User: How does a nanobody grip a site where oily and aromatic side chains sit among polar residues and glycine-containing loops? The target is a MapZ family cell division site-positioning protein from Enterococcus.

Target: AQDAAQAVQAAQAAQAAQAAQAAQAQAAQQAANSSSVNKNSANQPIMATRQSDVADTANAAWNWAPGVQESVINTCIQRGYIVQGGYRLEKVRIENGQGYYNLYATSTKSSLMNGIGENALPFYIVTINCKTGWFGGNGSR

Starting nanobody: DVQLVESGGGLVQPGGSLRLSCAASESIFRGSTMAWYRQGPGEQRELVAVIQSGGSTKYADSVKGRFTISRDNAKNMVYLLMSNLRPEDTAVYYCNRLFSEPWGQGTQVTVSS

The predicted pose of the binder on its target:
Amino acid sequence: AQDAAQAVQAAQAAQAAQAAQAAQAQAAQQAANSSSVNKNSANQPIMATRQSDVADTANAAWNWAPGVQESVINTCIQRGYIVQGGYRLEKVRIENGQGYYNLYATSTKSSLMNGIGENALPFYIVTINCKTGWFGGNGSR
Amino acid sequence: DVQLVESGGGLVQPGGSLRLSCAASESIFRGSTMAWYRQGPGEQRELVAVIQSGGSTKYADSVKGRFTISRDNAKNMVYLLMSNLRPEDTAVYYCNRLFSEPWGQGTQVTVSS
Repeated sequence: AQDAAQAVQAAQAAQAAQAAQAAQAQAAQQAANSSSVNKNSANQPIMATRQSDVADTANAAWNWAPGVQESVINTCIQRGYIVQGGYRLEKVRIENGQGYYNLYATSTKSSLMNGIGENALPFYIVTINCKTGWFGGNGSR
Repeated sequence: DVQLVESGGGLVQPGGSLRLSCAASESIFRGSTMAWYRQGPGEQRELVAVIQSGGSTKYADSVKGRFTISRDNAKNMVYLLMSNLRPEDTAVYYCNRLFSEPWGQGTQVTVSS
């Protein structure tokens, strides 16, 4: 049972990592073609925004699976990345019918953001698959 | 395989220097953004410095200009060179991938005369 659950988790992480790598390659291409002055080179989102997807506001891919948003947000609060009321979610892109959101800290009151300072806000935390609840960031590939 | 081993901590006088080391498995290290965190007495863990796989860095305001994060990709090592240490830098220092679990044991830094 645990082996099967671990395999499913690993497969979901691998799929999300592949999607993040593809988006990162597109972001690197775009940065080379335009000014990238302090688009926070040390902490950029792992996934490039696709504006045509973001503009498609009625697409069902953006609808969170039941309980997923609360679960991911609560986990990030418990881990000290963000505080309630001190974060922002932004649409990023759709892959395989699944909407991805970026989570940013907008408050330094969380334990891990306390030392960074208000000048670093908004601070990119992780990208989230709104259907599966997978999340990861620059610590994930 | 999620192995992180911090070392290099110790007792140092104010104004002194220490170099912390973090050994990570290749599976953790390769391509990941790495970070140093610290947890002072009675405090929550806080982010100190970040280094991307390509070498770009960012620092907490409280350590900017005094601490330097670096990495050796061939050895899967991350370092934190701490200079001009102050009593408020006293903490257990942890390394990890940015915003990731689980945590190593950390390494204690104590700045006291």

Reply: It has to cover nonpolar surface while satisfying any polar groups it buries. All structures and outcomes here are computed, not measured, with each effect drawn from comparing predicted interfaces. Numbering is sequential along each chain, without an antibody scheme.

User: The first round makes S56D and F99L. Binder Ser56, in CDR2, rests on target Ala42. Binder Phe99, in CDR3, nestles against target Tyr81, Leu112, Phe123 and Ile125, its backbone hydrogen-bonding to Tyr81. Do these edits leave affinity intact?

Reply: No, predicted affinity drops. No reliable pose emerges. Leucine may fill the hydrophobic patch less fully, but the new charge could also contribute.

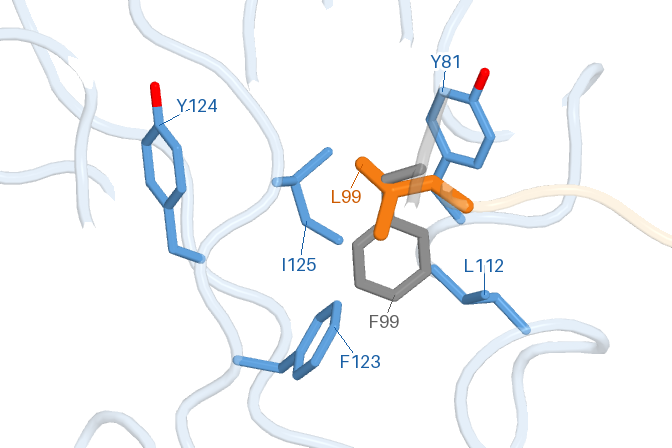
F99L, with the old side chain gray, the new one orange, and target residues including Tyr81, Leu112 and Phe123 blue. Only one of the repeated predictions is pictured each time, with dashes for its possible hydrogen bonds; a bond that most other predictions lack is treated as absent in the text.

User: Binder Gln52 lies against target Ala42 and hydrogen-bonds to the Ser41 backbone, while binder Arg97 meets target Gly139. Binder Thr57 grazes target Ala42, and binder Leu98 grazes target Asn43, Asn138 and Gly139. Are Q52L, T57I, R97S and L98T together expected to increase affinity?

Reply: No; a large decrease is expected, and the placement is uncertain. Four simultaneous edits leave the cause unresolved.

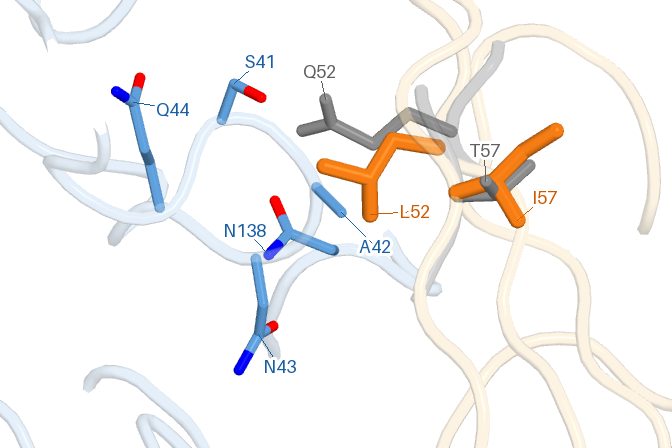
Q52L and T57I overlaid on the earlier pose, near target Ser41 and Ala42.

User: Binder Ser100, in CDR3, only brushes target Tyr81. Up, down or flat: how does S100Y affect binding?

Reply: Down, in the prediction. There is no dependable pose, though a bulky ring might crowd the neighboring binder Phe99.

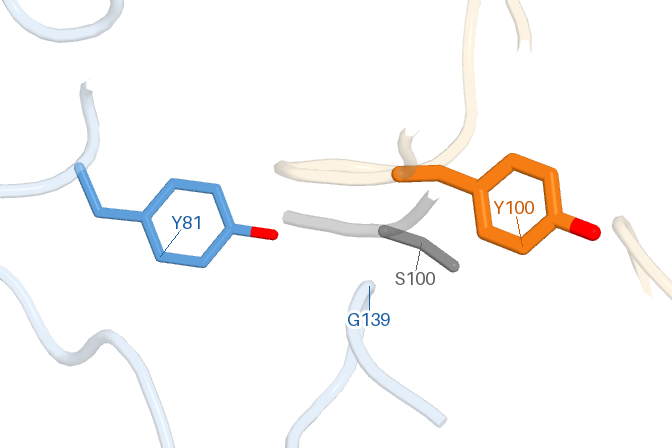
S100Y beside target Tyr81 and Gly139.

User: The backbone of binder Arg30, in CDR1, hydrogen-bonds to target Arg141. If the starting design acquires R30S, which way would binding move?

Reply: Upward, by prediction, making this the best design so far. Binder Ser30 has no consistent target contact, so contacts don't explain the gain. Removing a positive charge near target Arg141 may relieve repulsion.

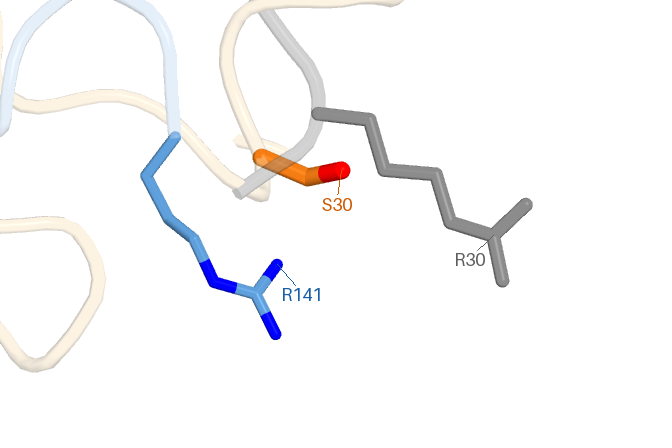
R30S near target Arg141.

User: Binder Thr33, in CDR1, lies against target Asn138, their backbones hydrogen-bonded. Binder Glu101, in CDR3, leans on target Arg79. Assume T33I and E101G join R30S. Is binding predicted to drop?

Reply: Yes, it is predicted to drop sharply, with no trustworthy pose. Isoleucine could crowd the backbone pairing, while glycine removes a possible charge attraction.

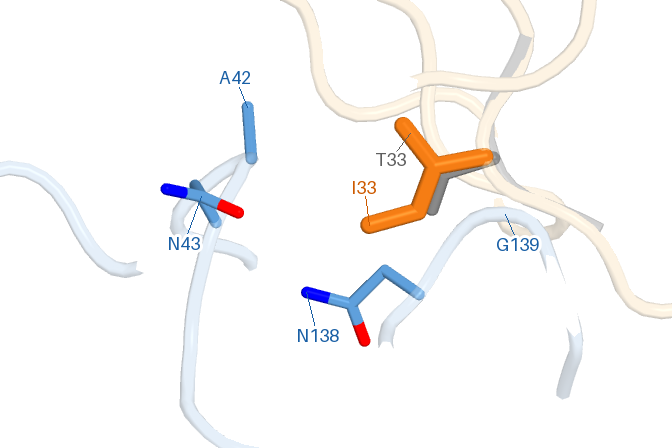
T33I overlaid on the earlier pose, near target Asn138 and Gly139.

User: Binder Ser32 skims target Asn138 and Gly139, and binder Phe99 occupies the hydrophobic patch. Is a variant with S32Q and F99S likely to gain or lose affinity?

Reply: It is predicted to lose a great deal. The geometry is unresolved, but small, polar serine would probably cover the patch poorly. S32Q may share the blame.

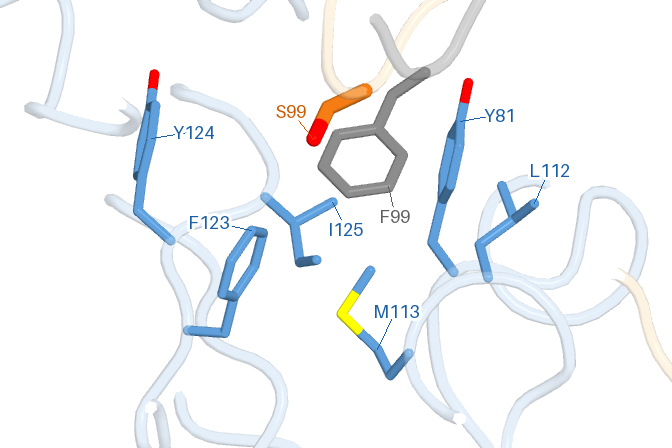
F99S among target Tyr81, Leu112, Phe123 and Ile125.

User: This round combines S32G, T33L, S56R and F99G. Binder Ser32 and Thr33 adjoin target Asn138, binder Ser56 meets target Ala42, and binder Phe99 covers the patch. Does affinity stay intact?

Reply: No, predicted affinity falls steeply, without a credible pose. Losing the aromatic ring is a plausible cause, though not isolated here.

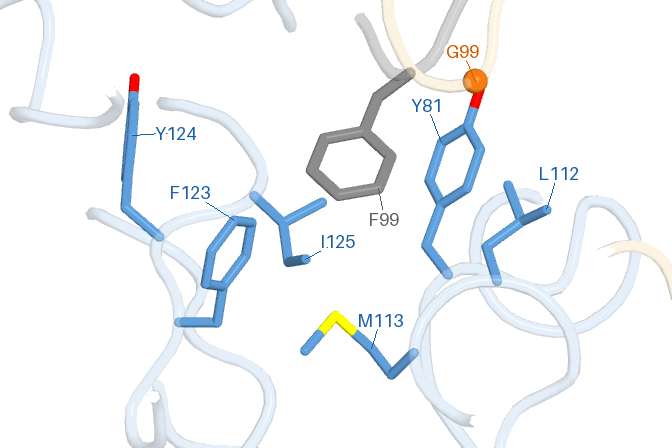
F99G overlaid on the earlier pose, among target Tyr81, Leu112 and Phe123.

User: Binder Thr57 lightly touches target Ala42, as binder Ser100 does target Tyr81, Gly139 and Ser140. Are T57I and S100L expected to increase affinity?

Reply: No; a large decrease is expected, and the new contacts are uncertain. Together with S100Y, this suggests little room at binder position 100, although T57I could also hurt.

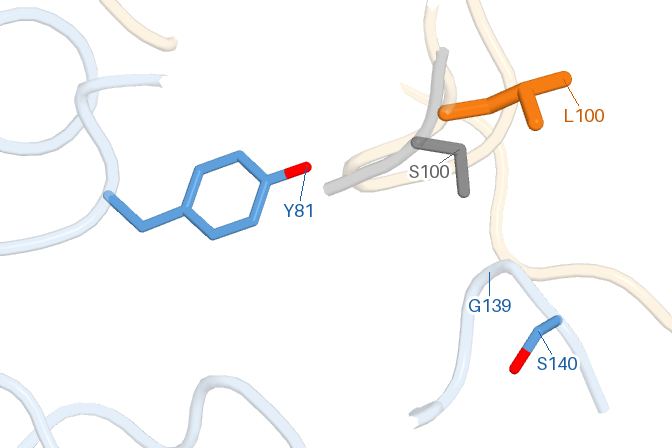
S100L overlaid on the earlier pose, near target Tyr81, Gly139 and Ser140.

User: Binder Gln52 now hydrogen-bonds to the backbones of target Ser41 and Ala42, and rests against Ala42. Up, down or flat for Q52V alone?

Reply: Far down, as modelled, with no settled pose. Valine cannot make those bonds, and its branch close to the backbone may fit badly. This round cannot separate the two.

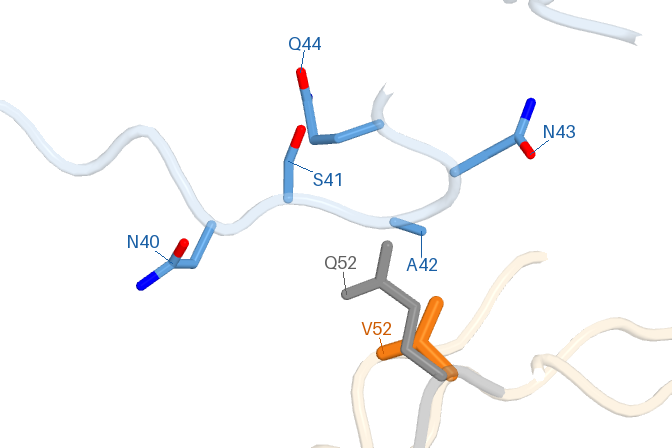
Q52V near target Ser41, Ala42 and Asn43.

User: Binder Thr33 pairs with target Asn138, and binder Lys58, in CDR2, touches target Ala120. If the best design so far acquires T33S and K58L, where would binding move?

Reply: Upward, the prediction says, so both carry forward. Binder Ser33 keeps the backbone bond and packing with target Asn138, while binder Leu58 meets target Phe123. In the binder's framework, Arg45 gains a backbone hydrogen bond to target Ser111, and Leu47 loses contact with target Phe123. Leucine plausibly suits that aromatic surface better than lysine, but either edit could be responsible.

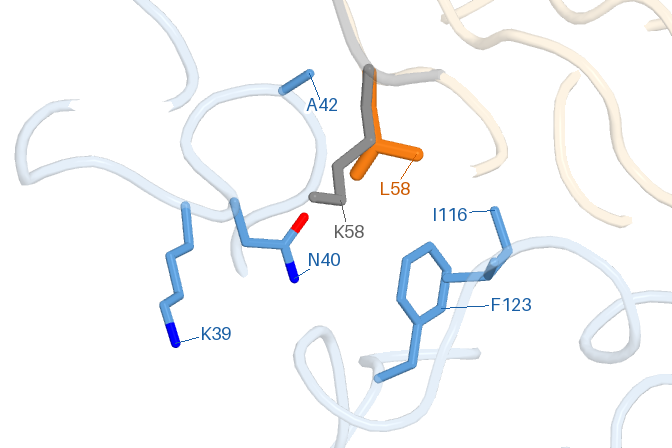
K58L, with the old binder overlaid on the new pose, near target Ala42, Ile116 and Phe123.

User: Next come S27T, L58Y, F99W and S100T. Binder Ser27 has no regular partner, binder Leu58 meets target Phe123, and binder Ser100 skims target Tyr81 and Gly139. Binder Phe99 covers its patch, now including target Met113. With all four introduced, is binding predicted to drop?

Reply: Yes, a steep drop is predicted, with no convincing placement. The larger rings may overfill the space around target Phe123.

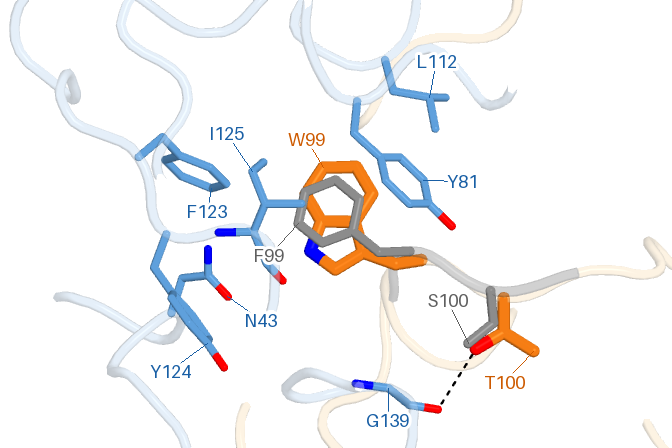
F99W and S100T near target Tyr81, Leu112, Phe123 and Gly139.

User: Binder Gly31 grazes target Asn138, and binder Ser53 has no stable contact. Binder Gln52 now just rests on target Ala42, which binder Thr57 brushes. Would G31D, Q52A, S53V and T57S together gain or lose affinity?

Reply: A gain is predicted, and all four join the best design so far. Binder Ala52 still rests on target Ala42, binder Ser57 skims target Asn38, Lys39 and Ala42, and binder Leu47 regains target Phe123. Binder Asp31 grazes target Asn138, and binder Val53 finds no steady partner. Glutamine is dispensable here, hinting that Q52V suffers from its shape, though no single edit earns the credit.

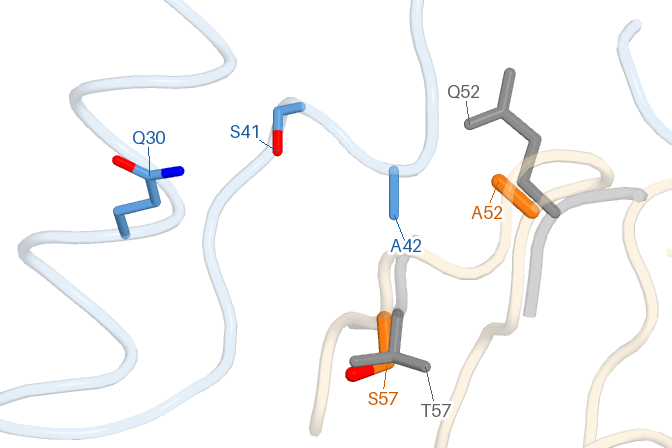
Q52A and T57S near target Ser41 and Ala42.

User: Binder Ser56 meets target Ala42, and binder Ser57 has those light contacts. Binder Tyr59 brushes target Ile116, and binder Glu101 leans on target Arg79. Do S56Q, S57E, Y59K and E101L leave affinity intact?

Reply: No, predicted affinity drops heavily. Binder Gln56 and Glu57 stay by target Ala42, and binder Lys59 by target Ile116, but binder Leu101 loses target Arg79. Binder Leu58 gains target Ile116, while binder Leu47 loses target Phe123. Removing the acid beside that arginine may contribute.

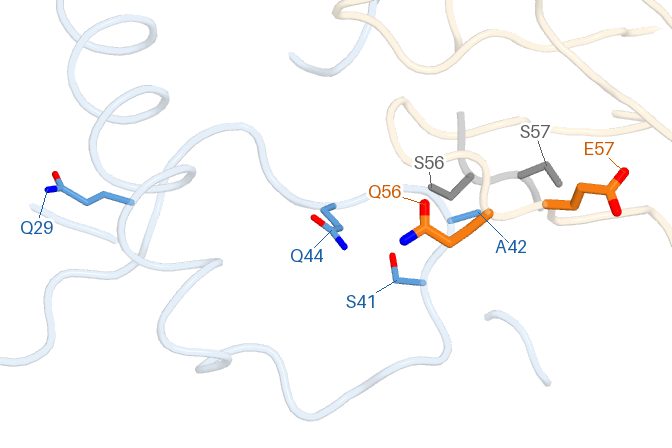
S56Q and S57E near target Ser41, Ala42 and Gln44.

User: Binder Leu58 now sits against target Lys39, Asn40, Ala42 and Phe123, between the lightly engaged binder Ser57 and Tyr59. Binder Arg97 meets target Gly139. Are S57G, L58E, Y59S and R97T expected to increase affinity?

Reply: No; a large decrease is expected, and the pose is unreliable. Burying a charge beside target Phe123 could be costly, as could shortening binder Arg97.

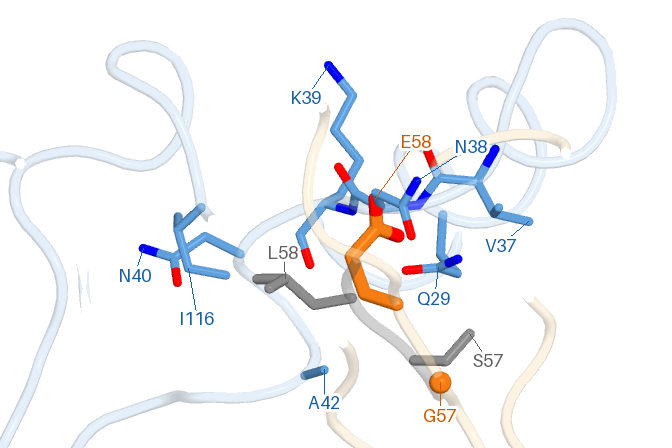
L58E and S57G overlaid on the earlier pose, near target Lys39, Asn40 and Ala42.

User: Binder Phe99 still covers the patch and bonds through its backbone to target Tyr81. Up, down or flat for F99P alone?

Reply: Sharply down, by prediction, with no clear pose. Proline removes both the aromatic ring and the backbone NH, and constrains the loop. The position evidently matters, but these effects remain entangled.

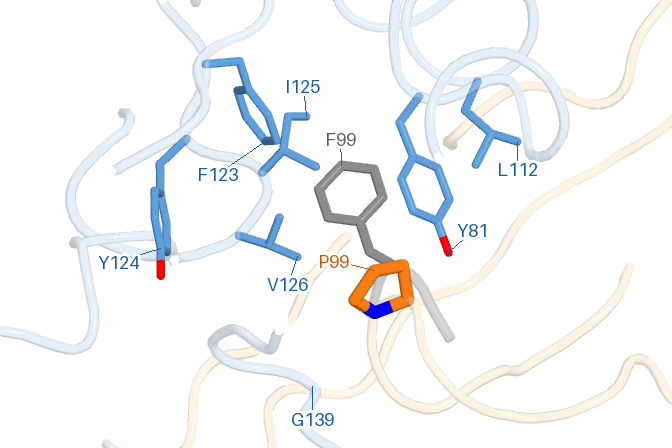
F99P overlaid on the earlier pose, among target Tyr81, Leu112, Phe123 and Ile125.

User: Binder Ser57 skims target Asn38, Lys39 and Ala42, and binder Tyr59 skims target Ile116. If the best design so far acquires S57P and Y59F, which way would binding move?

Reply: Probably nowhere; predicted binding stays about flat, and neither edit is kept. Binder Pro57 brushes target Ala42, and binder Phe59 brushes target Ile116, suggesting that neither lost hydroxyl contributes much.

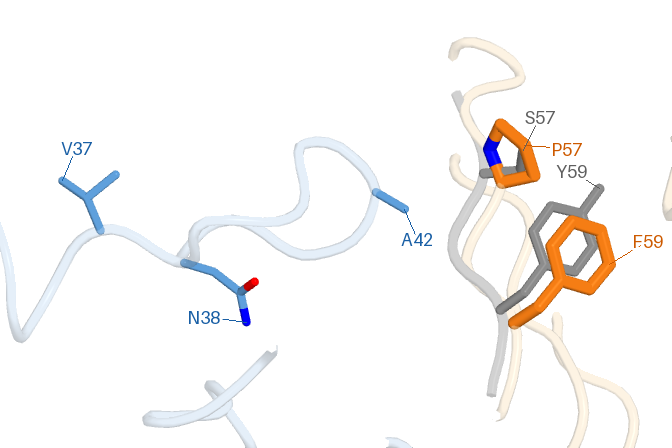
S57P and Y59F with target Val37, Asn38 and Ala42.

User: Binder Ser33 lies against target Asn138, backbone bonded to backbone. Assume S33Q is introduced. Is binding predicted to drop?

Reply: Yes, it is predicted to drop a long way. Yet binder Gln33 keeps those contacts and adds a hydrogen bond to the target Ala42 backbone, while binder Arg97 adds one to the target Gly139 backbone. The contacts don't explain the loss; fitting the longer side chain may cost more than the bonds repay.

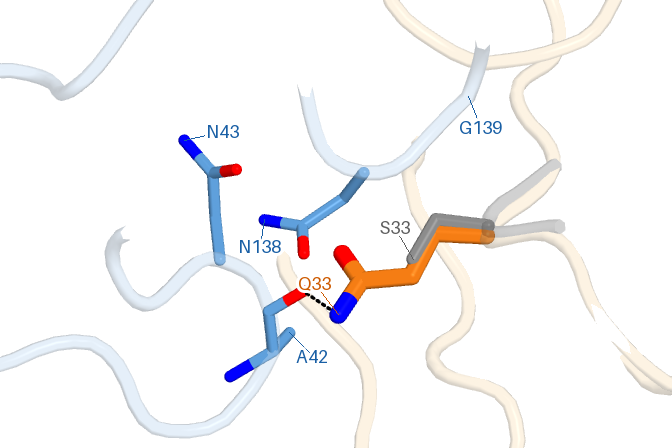
S33Q near target Ala42, Asn43, Asn138 and Gly139.

User: Which design is best overall?

Reply: The one carrying R30S, G31D, T33S, Q52A, S53V, T57S and K58L. It is predicted to bind far better than the start, with a confidently modelled interface.

Final nanobody: DVQLVESGGGLVQPGGSLRLSCAASESIFSDSSMAWYRQGPGEQRELVAVIAVGGSSLYADSVKGRFTISRDNAKNMVYLLMSNLRPEDTAVYYCNRLFSEPWGQGTQVTVSS

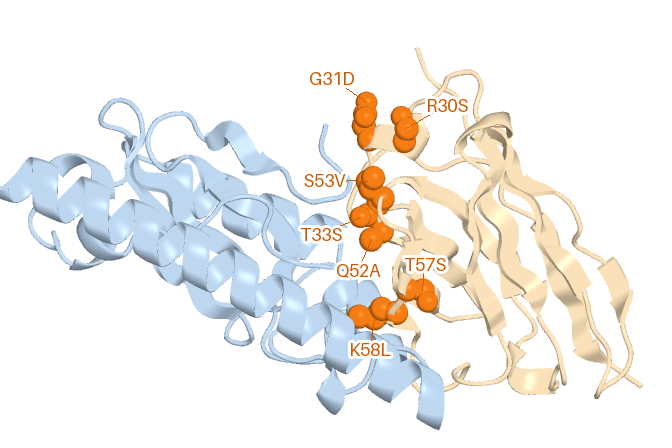
The final complex, with the target pale blue, the binder pale orange, and side chains that differ from the start as orange spheres.

User: What does this target want from a binder?

Reply: The predictions favor phenylalanine at binder position 99, against target Tyr81, Leu112, Phe123 and Ile125. Every variant replacing it fares worse, though only proline is tried alone. They also favor a design with leucine at 58 beside target Phe123, serine at 33 pairing with target Asn138, and alanine at 52 against target Ala42. Serine is preferred to arginine at binder position 30.

The binder's framework supplies further contacts, untested by edits: Tyr37, Arg45 and Leu47 surround target Leu112, while binder Ala60 and Asp61 meet target Gly115. Binder Arg97 and Glu101 seem worth keeping, on evidence from combined edits only.

The predictions discourage bulk at binder positions 33 and 100, and valine at 52, while tolerating proline at 57 with phenylalanine at 59. Extra hydrogen bonds alone do not guarantee better predicted binding.